# Mutating a nanobody against an AIG2-like domain protein

The target was a gamma-glutamylcyclotransferase AIG2-like domain-containing protein.

Target sequence: MPIYAAYGSNMSPDQMTERAPHSPMSGTGWLRGWRLTFAGADIGWEGSLATVTEDRDDPEAKVFVVLYDVPDEDEATLDRWEGSELGIHRKIRARVDTTDGPVLAWLYVMDAYEGGLPSARYLGVMADAAESAGAPAEYVQDIRLREARNVGPGPGPVDS

Starting nanobody, numbered sequentially rather than by an antibody scheme: QVQLVESGGGLVQAGGSLRLSCAASGSISSYNIMGWYRQAPGKQRDFLAVISIGGGTLYADSVKGRFTISRDNAKNTAYLQMNSLKVEDTAVYYCAAGRLGGPSDPYWGQGTQVTVSS

The predicted pose of the binder on its target:
Amino acid sequence: MPIYAAYGSNMSPDQMTERAPHSPMSGTGWLRGWRLTFAGADIGWEGSLATVTEDRDDPEAKVFVVLYDVPDEDEATLDRWEGSELGIHRKIRARVDTTDGPVLAWLYVMDAYEGGLPSARYLGVMADAAESAGAPAEYVQDIRLREARNVGPGPGPVDS
Amino acid sequence: QVQLVESGGGLVQAGGSLRLSCAASGSISSYNIMGWYRQAPGKQRDFLAVISIGGGTLYADSVKGRFTISRDNAKNTAYLQMNSLKVEDTAVYYCAAGRLGGPSDPYWGQGTQVTVSS
């Protein structure tokens, strides 16, 4: 069963069950040598979207991930939600370090310039998901404290 | 049902510019993203740029700084301004419209040929 590594809002098992109901959580781990960042200028969701990029200059860089066993039918549905056919995200394979040893997992990566700011709401959703999955408190607080796009009442985000 | 029609392709010398247009018709609620893509013979289709209804954009690294996506919401039309064209930009260029954050498949146009001569 292919292993999917989630680093964004899909770290929440409740959200993942809604989108990919046959894809049980199989663990958590670290994507070492990568950093969590944001890309795209307000493509939707009130700001930039989460992605990861390799950080060859910081050997301590790592991204917390939740792992799911994803069958083919659920992978196809996830691809639609993530906009893979539209080119918003592409899939790569990477090693994830777990307490039971390394596993090979696939993950979504945005093929775009790093930059822009996420919304405070999006950061909150990500931080809450990481916390409920058992990420270290320091990691969760780092997400919550990241610079956010400061938006007041205005045009709502594109529905998703 | 959404239909997409690309136009503006053609032959251009290296270093030149072209502007592609993609006119969308049909159910406007079926998409919130329009984008441009290209496919050279024997290669996979490449993402170039997308634009949301709100004007947010995302570009592939390979074209950032040379290509600009824009849209006219009143005409339901997306544009791709291509500058500083290179021979390797030769491809069929496709427009797509889709709904980010939903399980629906995107709609695709038939494509327009762009040929960059040295």

All structures and binding effects here were computed rather than measured, and may be mistaken.

## 1. p.Ser30Gly

Let's talk about p.Ser30Gly, in the binder's CDR1, where the serine made no lasting contact with the target. Predicted binding hardly changed, and the starting design remained the baseline. Glycine made no lasting contact either, so the interface probably had little to lose here.

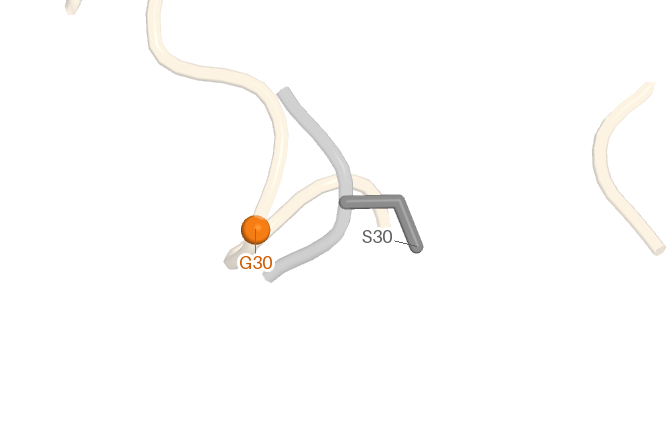
The p.Ser30Gly site, old side chain in gray and new residue in orange, with no target residue (blue in other close-ups) near enough to draw. These views use one predicted model apiece and draw its polar contacts as dashes; the description keeps to bonds found in a majority of the models.

## 2. p.Asp105Trp

Binder Asp105, in CDR3, formed a salt bridge with target Arg80 while lying near the like-charged Glu85. Bearing p.Asp105Trp, the binder was predicted to bind far less strongly, and the mutation was dropped. No reliable pose emerged. Losing the charge pair, having to fit a bulky indole, or both could have been responsible.

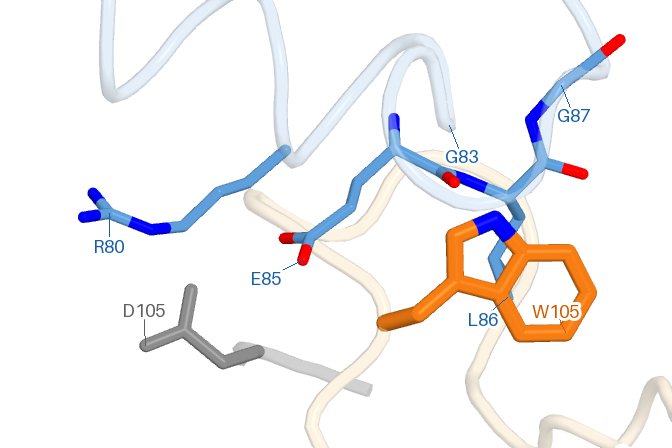
The p.Asp105Trp mutant laid onto the baseline pose, with target Arg80, Glu85 and Leu86.

## 3. p.Leu58Phe, p.Leu100Phe and p.Gly101Pro

In CDR2, binder Leu58 lay against target Ile88, Met110 and Ala112. In CDR3, Leu100 touched target Ile88 and Gly101 grazed target Trp81. Carrying p.Leu58Phe, p.Leu100Phe and p.Gly101Pro, the modelled complex appeared more stable, and this mutant became the baseline.

Phe58 kept the leucine's partners and added target Ile43 and Asp111. Phe100 reached target Ile43, Leu49, Glu82, Gly83 and Ile88, while Pro101 brushed target Gly44. Elsewhere, binder Ser104 gained hydrogen bonds to the backbone of target Arg80, and binder Ile33 lost contact with target Ile43. The aromatic rings plausibly covered the hydrophobic surface more fully, but the gain could not be assigned to any one mutation.

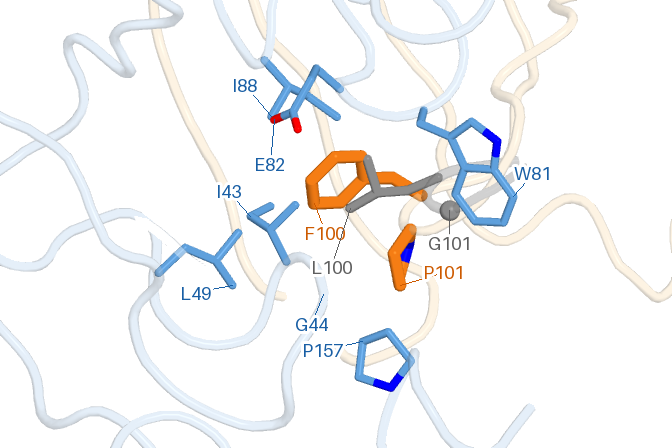
The p.Leu100Phe and p.Gly101Pro mutations with target Ile43, Gly44, Leu49, Trp81, Glu82, Ile88 and Pro157.

## 4. p.Pro103Lys

Binder Pro103, in CDR3, rested against target Trp81. The takeaway for p.Pro103Lys was that predicted binding deteriorated, so proline stayed.

Lysine still met Trp81, and its backbone hydrogen-bonded to target Arg80. However, binder Ser104 lost its contacts with target Arg80 and Leu86, and binder Asp105 again lay near the negative charge of target Glu85. These shifts suggested that the proline ring helped set the loop's shape.

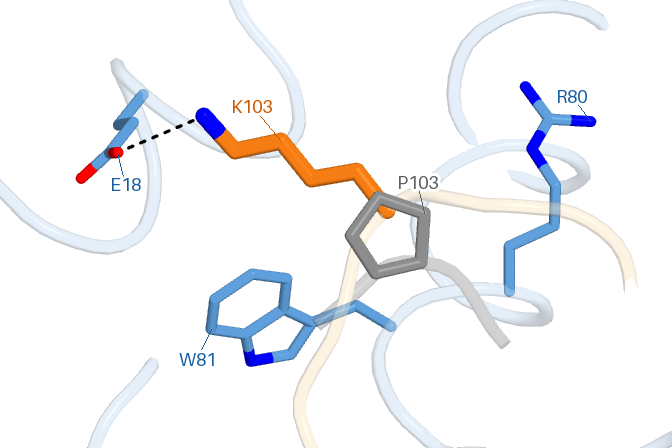
The p.Pro103Lys mutation with target Glu18, Arg80 and Trp81.

## 5. p.Ser52Gly

Consider p.Ser52Gly, which removed a CDR2 side chain that touched target Ile43 and hydrogen-bonded to the backbone of Asp42. It made little difference to computed binding, and the baseline stood. Glycine only skimmed those residues, while binder Ile33 regained contact with target Ile43. The hydrogen bond was perhaps worth little, as is common where water can replace it.

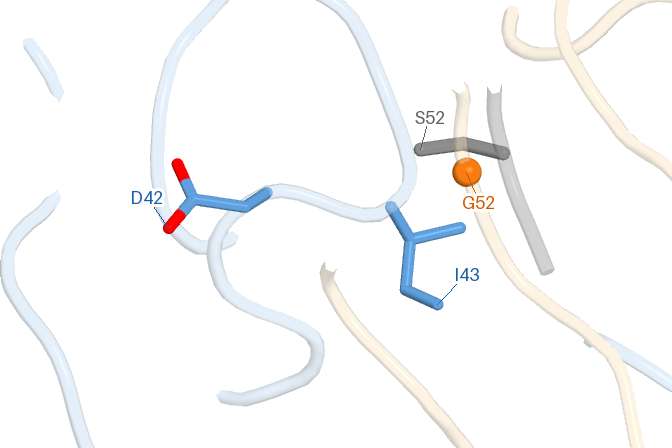
The p.Ser52Gly mutation with target Asp42 and Ile43.

## 6. p.Pro103Val

This mutant put valine in place of the CDR3 proline that leaned on target Trp81. With p.Pro103Val, the binder was expected to bind much more weakly, and the baseline was kept. It could not be placed on the target with confidence. Since neither lysine nor a compact hydrophobic residue could stand in, proline's backbone constraint seemed the likeliest requirement.

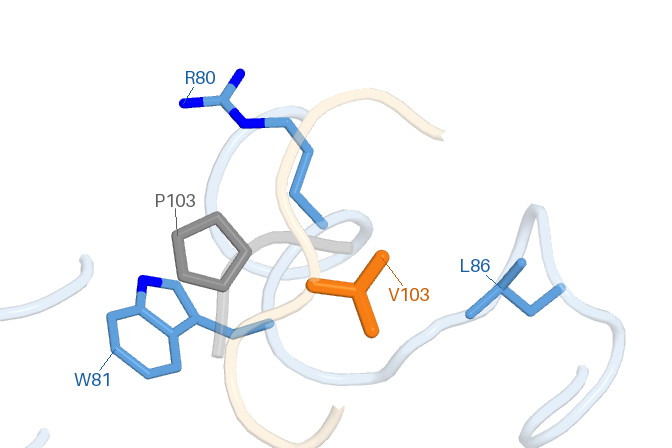
The p.Pro103Val mutant laid onto the baseline pose, with target Arg80, Trp81 and Leu86.

## 7. p.Ser52Val

Binder Ser52 still offered its hydroxyl to the backbone of target Asp42 and sat against Ile43. Carrying p.Ser52Val, the predicted complex appeared about as stable as the baseline, so serine was retained.

Valine kept the Ile43 contact without the hydrogen bond. Binder Trp108 picked up target Glu85, while binder Phe58 lost target Met110 and Asp111. As with glycine, the hydroxyl looked dispensable.

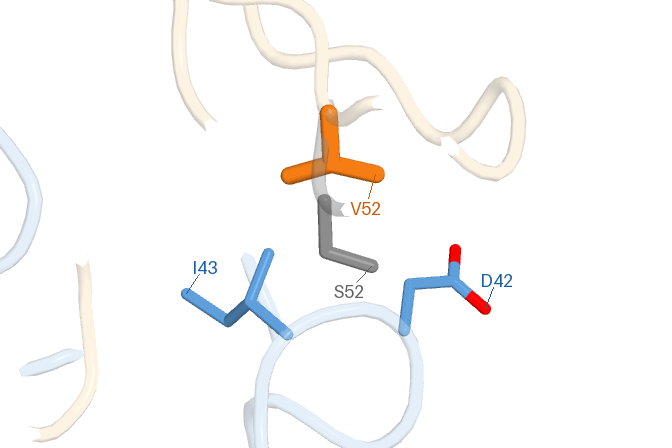
The p.Ser52Val mutation with target Asp42 and Ile43.

## 8. p.Thr57His

Binder Thr57, in CDR2, made only glancing contact with target Ile43. For p.Thr57His, the upshot was improved predicted binding, and the mutant became the baseline.

Histidine touched Ile43 just as lightly. Framework Trp108 gained packing against target Glu85, and binder Phe100 lost target Gly83. These small shifts did not explain the improvement.

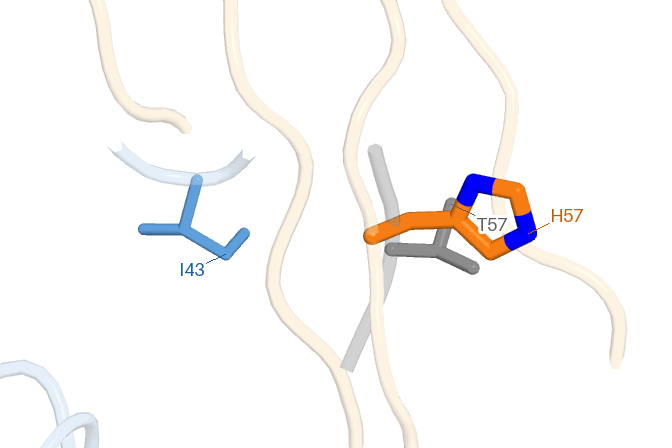
The p.Thr57His mutation with target Ile43.

## 9. p.Phe58Leu, p.Pro101Gly and p.Pro106Leu

Let's turn to two reversions, p.Phe58Leu and p.Pro101Gly, combined with p.Pro106Leu in CDR3. On the target, Phe58 had covered Ile43, Ile88, Met110 and Ala112, Pro101 had met Pro157, and Pro106 had rested on Glu85 and Leu86. Together the mutations hurt predicted binding badly, and none was kept.

Leu58 lost target Ile43 but reached Gly40, Gly101 merely grazed target Trp81, and Leu106 kept the proline's partners. Binder Ser52 and Ser104 lost their hydrogen bonds to the target backbone. Removing two prolines may have loosened CDR3, though that could not be separated from losing the aromatic ring.

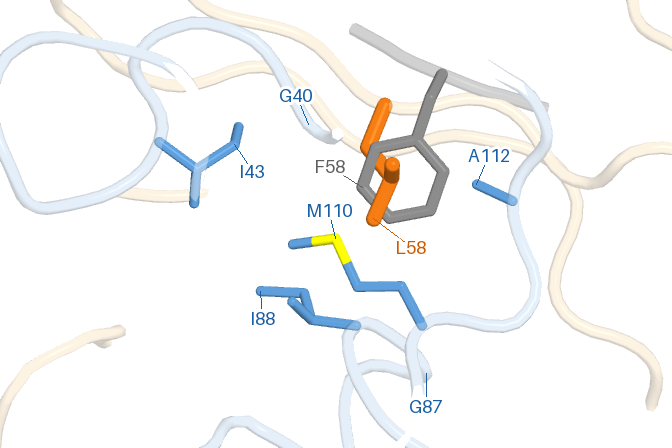
The p.Phe58Leu mutation with target Gly40, Ile43, Ile88, Met110 and Ala112.

## 10. p.Pro106Trp

Here binder Pro106, seated against target Glu85 and Leu86, was changed alone. Bearing p.Pro106Trp, the binder was computed to bind far less strongly, and proline stayed.

Tryptophan contacted target Leu86 and Ile88 but not Glu85. Binder Ile33 lost target Leu86, and binder Ser104 lost its hydrogen bonds to target Arg80. The site probably suited a compact, rigid residue, with the indole displacing its neighbours.

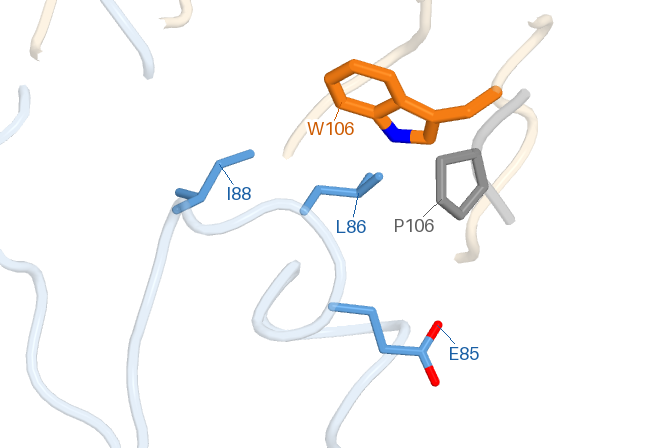
The p.Pro106Trp mutation with target Glu85, Leu86 and Ile88.

## 11. p.Ser104Asp

Binder Ser104, in CDR3, touched target Leu86 and hydrogen-bonded to the backbone of Arg80 through both its own backbone and its side chain. Carrying p.Ser104Asp, the modelled complex appeared more stable than the baseline and replaced it.

Aspartate gave up those interactions and only brushed Arg80. Instead, binder Pro101 settled against target Trp81, and binder Gly102 formed a backbone-to-backbone hydrogen bond with the same residue. The benefit probably came from this repositioning of the loop, even though binder Asp105 now lay near the like-charged target Glu85.

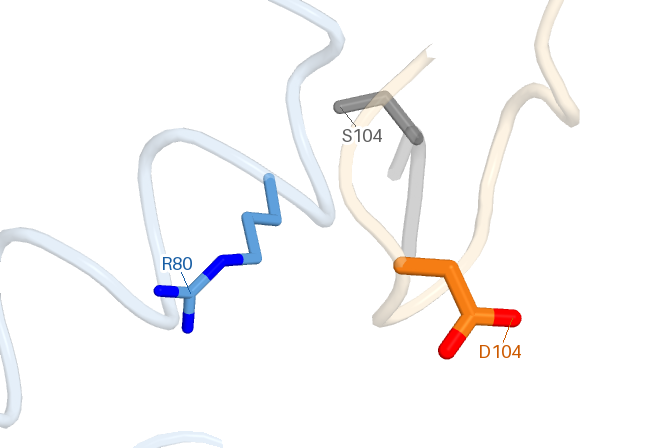
The p.Ser104Asp mutation with target Arg80, the earlier binder laid onto the mutant's pose.

## 12. p.Pro101Leu

Binder Pro101 now nestled against target Trp81, Pro157 and Asp159. The takeaway for p.Pro101Leu was a steep decline in predicted binding, and the mutation was discarded.

Leucine made a backbone hydrogen bond with Trp81 but lost the proline's packing. Binder Phe100 also lost target Gly44, and framework Lys64 lost target Tyr113. Proline seemed to supply both a fitting surface and a useful bend in the loop.

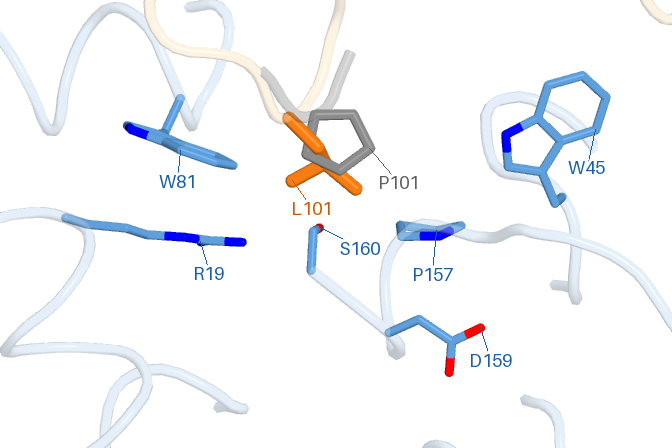
The p.Pro101Leu mutation with target Arg19, Trp45, Trp81, Pro157 and Asp159.

## 13. p.Ala96Trp

Let's look at p.Ala96Trp, at the base of CDR3, where alanine only just reached target Leu86. It severely hurt predicted binding and was not carried forward. There was no trustworthy pose to inspect, but so large a side chain may have crowded the foot of the loop or obstructed Leu86.

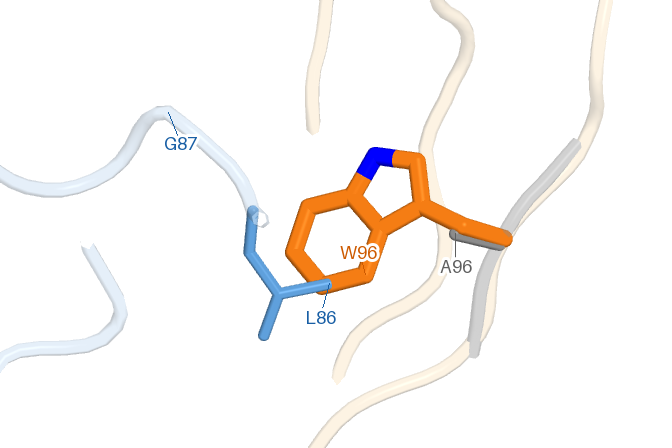
The p.Ala96Trp mutant laid onto the baseline pose, with target Leu86 and Gly87.

## 14. p.Phe58Ala

The ring of binder Phe58 spanned target Ile43, Ile88, Met110 and Ala112. With p.Phe58Ala, the binder was predicted to bind less strongly, so phenylalanine stayed. Alanine retained only faint contact with Ile43 and Ala112. This single mutation suggested that covering the hydrophobic patch mattered, although it did not establish that phenylalanine beat the original leucine.

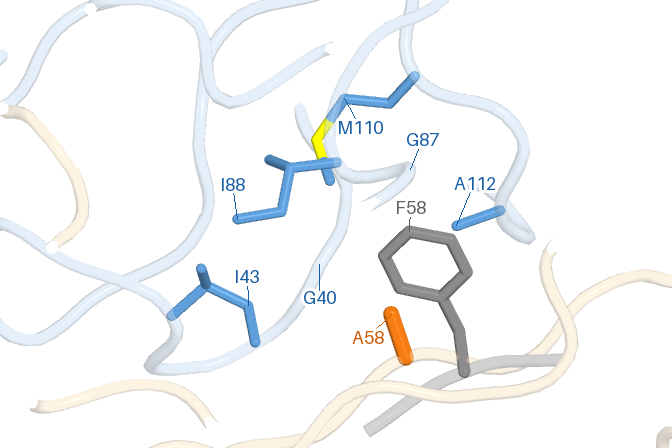
The p.Phe58Ala mutation with target Ile43, Ile88, Met110 and Ala112.

## 15. p.Asp104Tyr

Binder Asp104 had only a marginal contact with target Arg80. Carrying p.Asp104Tyr, the computed complex appeared far less stable than the baseline, and aspartate was kept.

Tyrosine lay against target Gly83, Leu86 and Ile88 and restored a backbone hydrogen bond to Arg80. Meanwhile, binder Ile33, Lys64 and Pro101 lost target Leu86, Tyr113 and Trp81, respectively. As with serine, more direct contact here apparently did not make up for a less favorable arrangement of the loop.

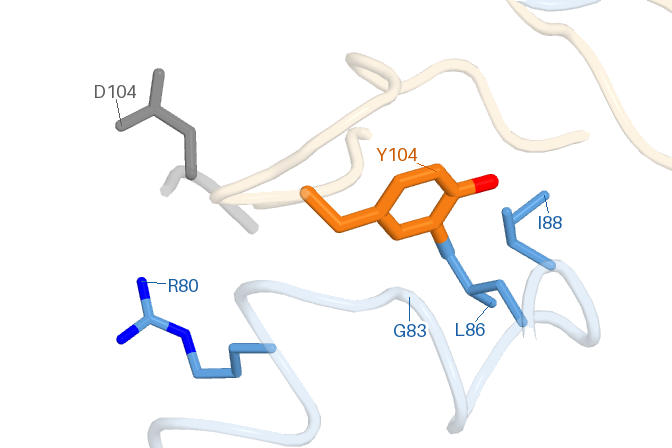
The p.Asp104Tyr mutation with target Arg80, Gly83, Leu86 and Ile88, the earlier binder laid onto the mutant's pose.

## The final design and what the predictions favored

The best design was mutant 11, carrying p.Thr57His, p.Leu58Phe, p.Leu100Phe, p.Gly101Pro and p.Ser104Asp. It was predicted to bind far better than the starting nanobody, with a confidently modelled interface.

Final sequence: QVQLVESGGGLVQAGGSLRLSCAASGSISSYNIMGWYRQAPGKQRDFLAVISIGGGHFYADSVKGRFTISRDNAKNTAYLQMNSLKVEDTAVYYCAAGRFPGPDDPYWGQGTQVTVSS

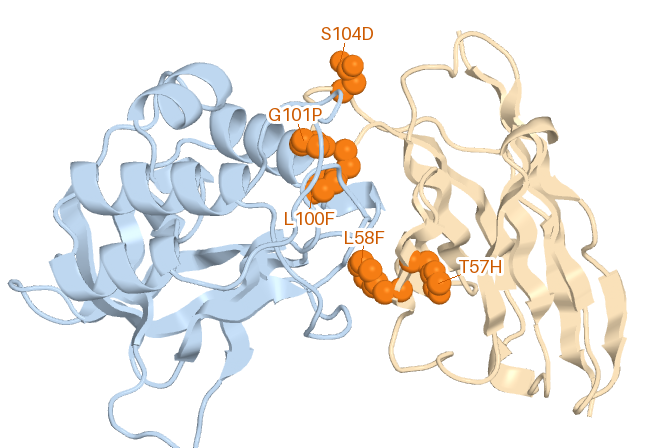
The whole final complex, with the target in pale blue, the binder in pale orange and side chains that differ from the start as orange spheres.

The predictions favored large hydrophobic side chains around target Ile43 and Ile88, supplied by binder Phe58 and Phe100, although Phe100 was never tested alone. The framework also took part, with Tyr37, Phe47, Lys64 and Trp108 meeting target Leu86, Gly87, Tyr113 and Glu85, respectively, but none of these binder positions was varied.

In CDR3, they favored prolines at 101 and 103 against target Trp81, a proline at 106 against target Glu85 and Leu86, and an aspartate at 105 paired with target Arg80. Binder Asp104 and His57 were preferred despite scant direct contact, while position 52 accepted serine, glycine or valine about equally. The changes to avoid were replacing those prolines, trimming position 58 to alanine, and putting bulky aromatics at 96, 104, 105 or 106.